Minibinder variants against the acid stress chaperone HdeA

This site on HdeA from Mycobacteriaceae asks a binder to cover nonpolar surface while satisfying the polar groups scattered around it. One target helix presents small residues alongside leucine and tryptophan, and the chain ends in a loop of proline, histidine and leucine. Charged side chains border both.

Target sequence: MRRTAAALMAAGAATAMLVGCSPSVTGGDTACKDFTGADEKTQNEAVTKMLKDEKGSDPQQVEISGTRLAVQTWCQTLGTPDSKIKEAPHL

Starting minibinder, 83 residues: PSEKELEKVYKVFLAVIERAARMFPEFEDDFEELEKYARKREVKKFIKAGEKAQKKAARLVPDDLDLSGAVYVLYMQMERLAQ

This is the structural model for those sequences.
């Protein structure tokens, strides 16, 4: 994971090793445990990446904010710590 | 989707509405109306109530993306469930 130093430049103290890549890179493949433990900015980045991957274009801010709430709620109710956020109820 | 899968989706949906009502007390009555229609699975009334809430949010607090986002996603998800 270190052969291209750029891959780990953005890693915080807790994110580089056990969580691997940041949620802004993994998007919809982000685990619920990593999503719920992240700050709002990071959560928004993960949702933005997920929605862009699904739709092929940049999502609107209202979509990002609403999707973050829905994903966080799902992760804390029916999702498991290892569930991927893209599995939350589809928008 | 099976009725069991649909029930799980509605459980999350109701949890989102309840969380939004606590987050935005000025809109508590609006979210309670949405919760009522979601529990009864009255899709058209839910969509109308969501449009009303979104128009109110745009008029009163247009810069609150968390509020407008919550209303938007609930409205869009209900439309998807109606298909």
């Amino acid at each position: 994971m270190r052969r291209t130093a750029a891959a780990l430049m953005a890693a915080g103290a807790a994110t580089a090793m056990l969580v691997g890549c940041s949620p802004s890179v993994t998007g919809g493949d982000t685990a619920c445990k990593d999503f719920t433990g992240a700050d709002e900015k990071t959560q928004n980045e993960a949702v933005t990446k997920m929605l862009k991957d699904e739709k092929g274009s940049d999502p609107q801010q209202v979509e990002i904010s609403g999707t973050r709430l829905a994903v966080q709620t799902w992760c804390q109710t029916l999702g498991t710590p290892d569930s991927k956020i893209k599995e939350a109820p589809h928008l | 989707p099976s009725e069991k899968e649909l029930e799980k989706v509605y459980k999350v949906f109701l949890a989102v509405i309840e969380r939004a009502a606590r987050m935005f007390p000025e809109f508590e009555d609006d979210f309670e109306e949405l919760e009522k229609y979601a529990r009864k699975r009255e899709v058209k009334k839910f969509i109308k109530a969501g449009e009303k809430a979104q128009k109110k949010a745009a008029r009163l607090v247009p810069d609150d993306l968390d509020l407008s986002g919550a209303v938007y996603v609930l409205y869009m998800q209900m439309e998807r469930l109606a298909q």

The starting binder uses helices 1 and 4. On helix 1, Val9, Val12 and Val16 cover a target patch that includes Leu69, Trp74, Leu78 and Pro89. On helix 4, Asp66 forms a salt bridge with target Arg68, and Val73 lies against target Gly66 and Leu91.

All structures and changes in binding are computed, not measured. Each mutant is built on and compared with the baseline, the best design up to that point.

1. V73F is predicted to be helpful and becomes the baseline. On helix 4, the phenyl ring keeps valine's contact with target Gly66 and trades Leu91 for Ala70, while binder Val12 gains target Pro89. Glycine and alanine leave a shallow surface that the larger side chain may cover well in this background.

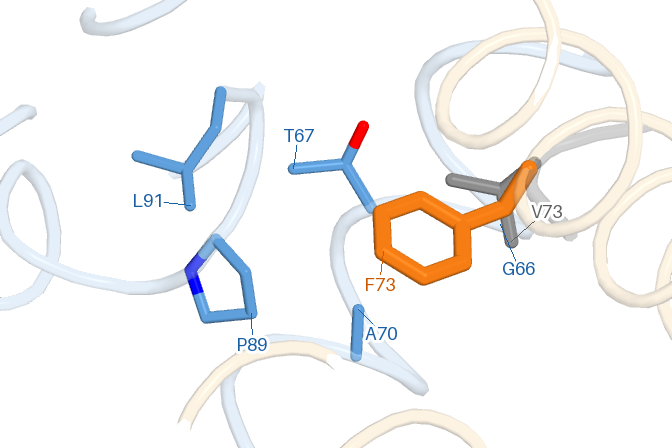
V73F, with the old side chain gray, the new one orange and target residues, including Gly66, Ala70 and Leu91, blue. Here and below, any dashes link polar atoms that lie close in one sampled model; only those that persist from model to model count as bonds in the text.

2. V16W with R19H is predicted to be very harmful, and the baseline stands. These helix 1 positions previously touched target Leu69, with Val16 also reaching target Thr73 and Arg19 hydrogen bonding to target Gln76. The mutant cannot be placed reliably. Tryptophan may be too bulky here, but the mutations are not tested separately.

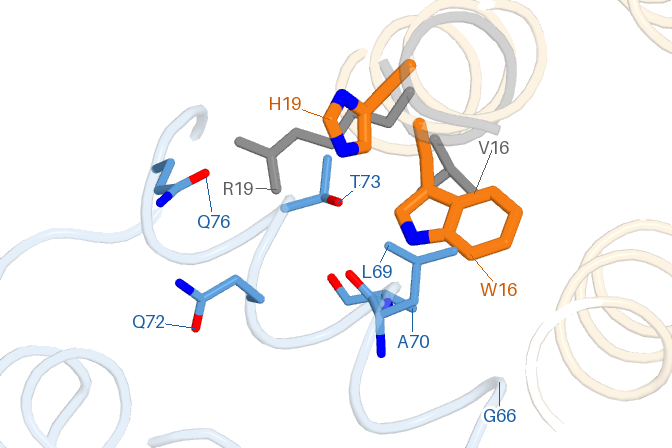
V16W and R19H laid onto the earlier design's pose, beside target Leu69, Thr73 and Gln76.

3. A15P with Q77R makes predicted binding far weaker and is dropped. Binder Ala15 only grazed the target, whereas Gln77 touched target His90 and hydrogen bonded to the backbone of Leu91. No trustworthy complex emerges. Proline could disrupt helix 1, and arginine on helix 4 could fit the target's terminal loop poorly.

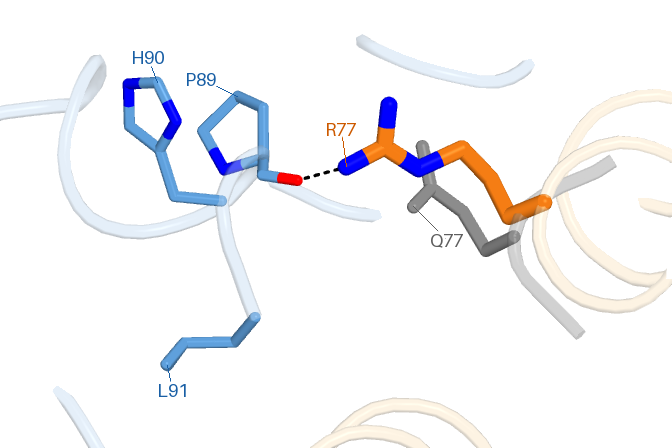
Q77R beside target Pro89, His90 and Leu91.

4. L65V is predicted to stabilize the complex and is carried forward. This helix 4 residue still touches target Gln61 and adds a backbone hydrogen bond to target Ser65. The shorter side chain may let the binder's main chain approach more closely.

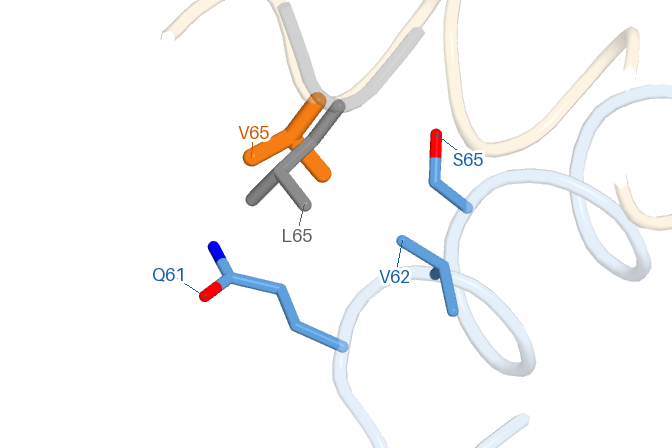
L65V with target Gln61, Val62 and Ser65.

5. The E3K, V12D and D66K mutant is far inferior by the score and is discarded. Its binding mode is uncertain. In the baseline, binder Val12 sits against target Trp74, Leu78 and Pro89, Asp66 pairs with target Arg68, and Glu3 has no lasting contact. Burying a carboxylate and facing arginine with lysine are both plausible penalties.

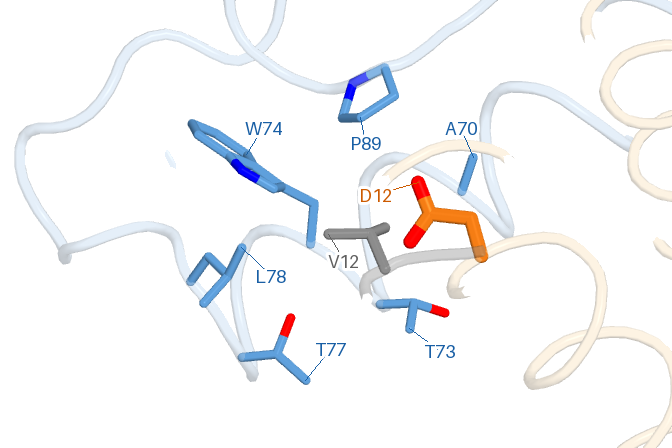
V12D overlaid on the earlier design's pose, near target Trp74, Leu78 and Pro89.

6. Y10M with G50A gives stronger predicted binding, and both enter the baseline. Neither position, on helices 1 and 3 respectively, holds a steady target contact before or after, so contacts do not explain the gain. Alanine favors helices more than glycine does, making an effect on the binder's fold conceivable, though neither mutation is isolated.

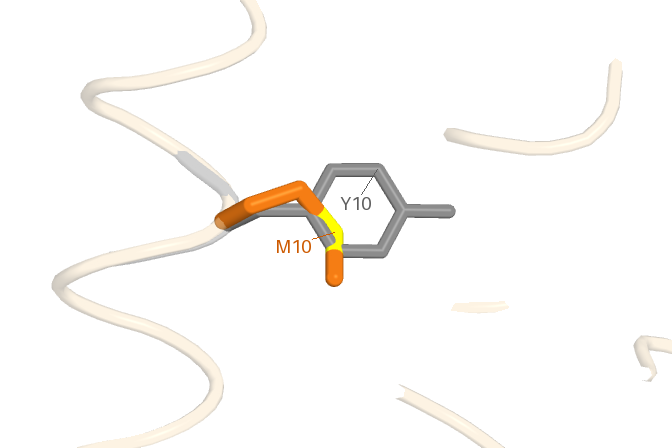
Y10M, with no target residue close enough to be drawn.

7. V16L is predicted to be harmful, so valine stays. Both side chains touch target Leu69, Ala70 and Thr73. Binder Arg19 loses target Leu69 and gains a hydrogen bond to Gln72, while binder Phe73 reaches target Thr67. Leucine finds no new partner, and its extra bulk may displace its neighbors.

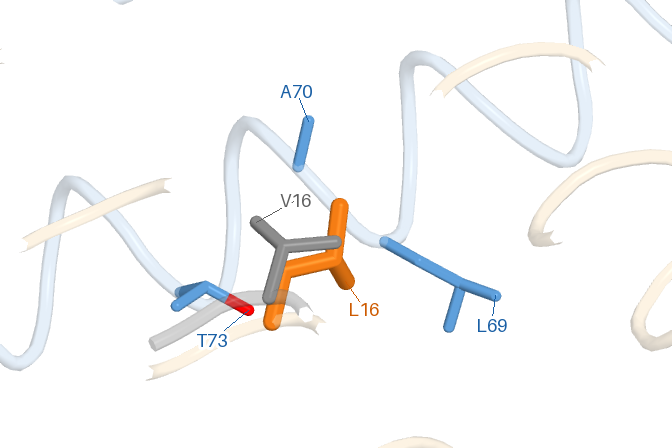
V16L against target Leu69, Ala70 and Thr73.

8. R19Q with M23K is predicted to be harmless but brings no gain and is not kept. Binder position 19 loses its hydrogen bond to target Gln76 and most of its contact with Leu69. Binder Lys23 brings a positive charge near target Arg68. Tolerance of both changes suggests that this edge contributes little.

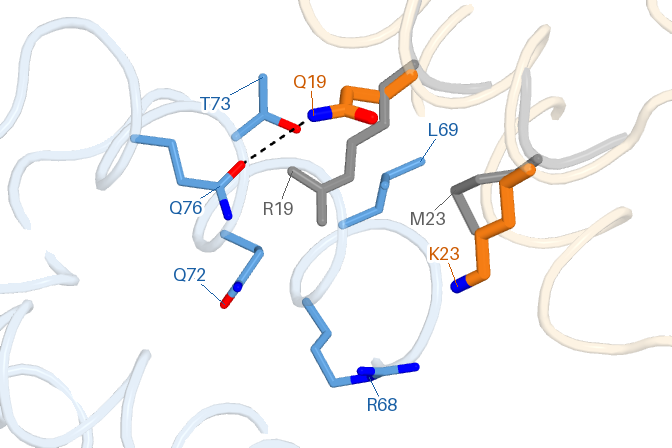
R19Q and M23K near target Arg68, Leu69 and Gln76.

9. V9T, F24Y and F73V together are superior by the score and form the new baseline. Binder Thr9 retains target Pro89, position 24 still lacks a steady contact, and the restored Val73 keeps target Leu91 but gives up Gly66 and Ala70. Binder Lys8 moves from target Leu78 to Trp74 and Pro89 and hydrogen bonds to the Glu87 backbone. Binder Val12 and Val16 lose target Leu78 and Leu69, respectively. The shift of contacts toward the terminal loop may outweigh losing the earlier helpful ring, but no single mutation can be credited.

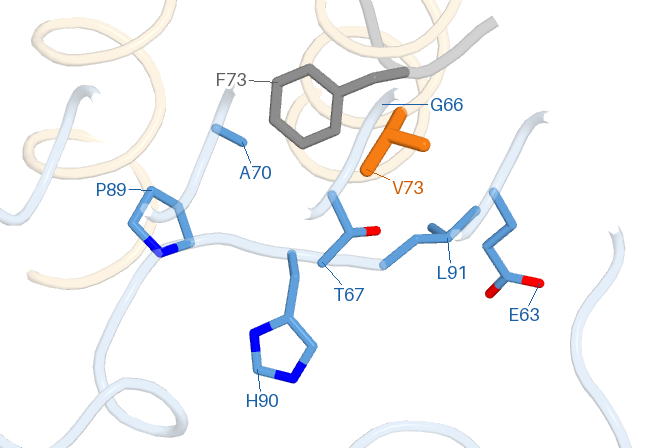
F73V among target Gly66, Ala70 and Leu91.

10. V65K leaves predicted binding about the same, and the baseline is unchanged. Valine rests on target Ser65, whereas lysine only brushes it; binder Val73 gains target Gly66. Lysine may be tolerated because its charge can remain in solvent.

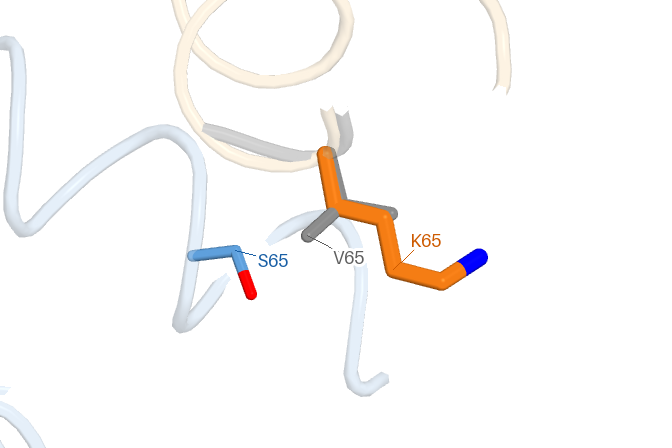
V65K next to target Ser65.

11. K8F, V65N and D66V are predicted to destabilize the complex greatly and are set aside. Binder Phe8 loses lysine's contact with target Trp74 and its hydrogen bond to Glu87. Binder Asn65 has no steady partner, and Val66 keeps target Leu69 but cannot form the Arg68 salt bridge. Losing these polar links probably outweighs relief of the repulsion between binder Asp66 and target Glu40.

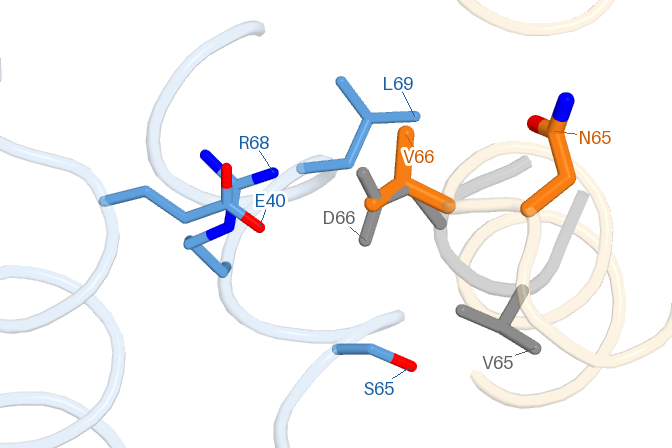
D66V and V65N with target Glu40, Ser65, Arg68 and Leu69.

12. M76Q is neutral by the score and is not adopted. Both side chains reach from helix 4 to target Leu91, suggesting that glutamine's methylene groups can stand in for methionine.

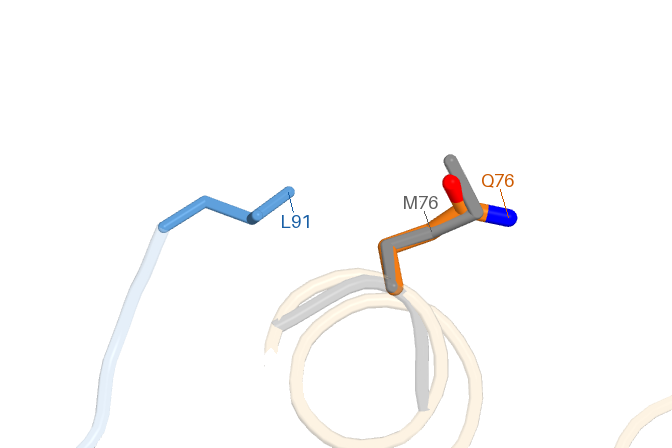
M76Q beside target Leu91.

13. With V12I, V65S and Q77M, predicted binding is much weaker, and the baseline holds. The original residues engaged the target around Trp74, Ser65 and His90, respectively. The mutant has no dependable placement, so its contacts cannot be compared, but methionine cannot supply glutamine's hydrogen bond to the target His90 backbone.

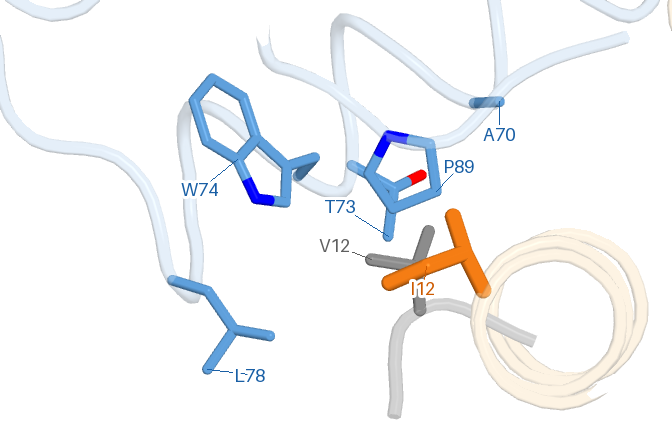
V12I near target Thr73, Trp74 and Pro89.

14. V12L is predicted to be harmless, without displacing the baseline. Leucine keeps target Thr73, Trp74 and Pro89 and adds Ala70. Binder Leu67 and Val73 also gain contacts, but Lys8 loses target Trp74, Pro89 and the Glu87 hydrogen bond. The gains and losses may cancel.

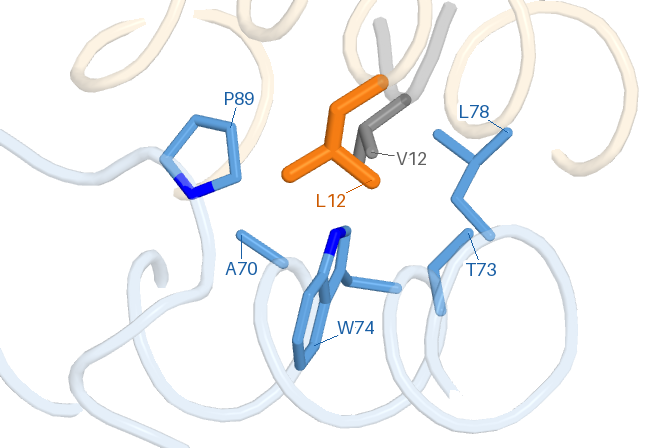
V12L with target Ala70, Thr73, Trp74 and Pro89.

15. Q77M alone is predicted to be very harmful, so glutamine remains. Methionine gives up the hydrogen bond to the target His90 backbone and all steady contact with His90 and Leu91. Binder Lys8 also leaves target Trp74, Glu87 and Pro89 for Leu78. The amide seems to anchor the terminal loop, and its loss could suffice to explain mutant 13.

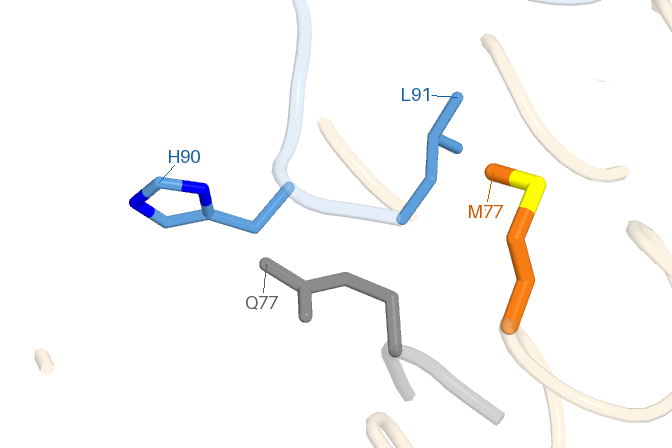
Q77M beside target His90 and Leu91.

16. T9F is far inferior by the score and is not retained. The ring keeps target Pro89 and adds His90, but binder Gln77 loses its hydrogen bond, Met76 loses target Leu91, and Lys8 loses target Trp74. A bulky residue here may crowd the loop, which accommodates valine or threonine.

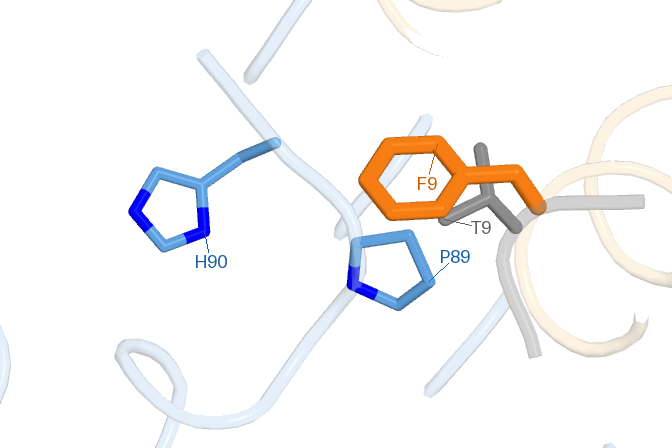
T9F against target Pro89 and His90.

17. A70S makes little difference to predicted binding, and alanine stays. Either residue on helix 4 meets target Gly66 and Leu69, so the added hydroxyl appears to fit.

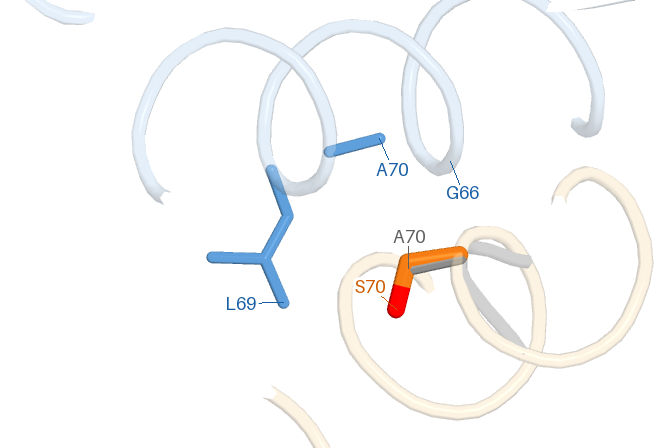
A70S with target Gly66, Leu69 and Ala70.

18. K8I, G69Y and R80Q are predicted to destabilize the complex severely and are dropped. Binder Ile8 retains target Pro89 but loses Trp74 and the Glu87 hydrogen bond. Binder Tyr69 presses against target Val62 and Ser65, while Asp66 trades target Leu69 for a hydrogen bond to Ser65. Binder position 80 only skims target Leu91 either way. Losing lysine or adding bulk in place of glycine could be responsible.

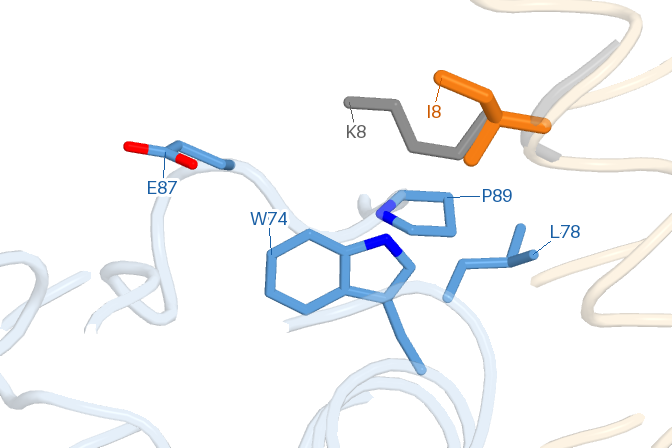
K8I near target Trp74, Glu87 and Pro89.

The best design overall is mutant 9, with far stronger predicted binding than the start and a confidently modelled interface. It carries V9T, Y10M, F24Y, G50A and L65V.

Final sequence: PSEKELEKTMKVFLAVIERAARMYPEFEDDFEELEKYARKREVKKFIKAAEKAQKKAARLVPDDVDLSGAVYVLYMQMERLAQ

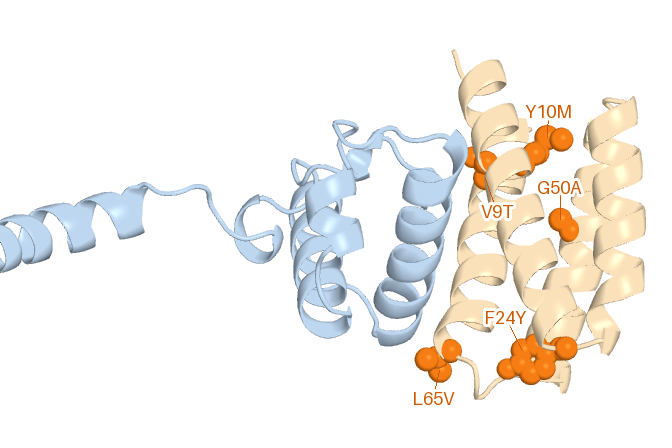
The final complex, with the target pale blue, the binder pale orange and side chains that differ from the start as orange spheres.

The predictions favor compact side chains along binder helix 1: threonine or valine at 9 against target Pro89, valine or leucine at 12 against target Trp74, and valine at 16 against target Thr73. On helix 4, they prefer valine to leucine at 65 and accept alanine or serine at 70. Position 73 is nonpolar in every baseline, though its preferred size is unresolved.

They also favor polar anchors around this core. The clearest is binder Gln77, which hydrogen bonds to the target's terminal loop. Binder Lys8, reaching the target Glu87 backbone, and Asp66, paired with target Arg68, appear worth keeping, although they are replaced only in combined mutants. The models disfavor phenylalanine at binder position 9, extra bulk at 16 and methionine at 77. With less certainty, they also argue against a buried charge at 12, proline at 15 and a large ring at 69.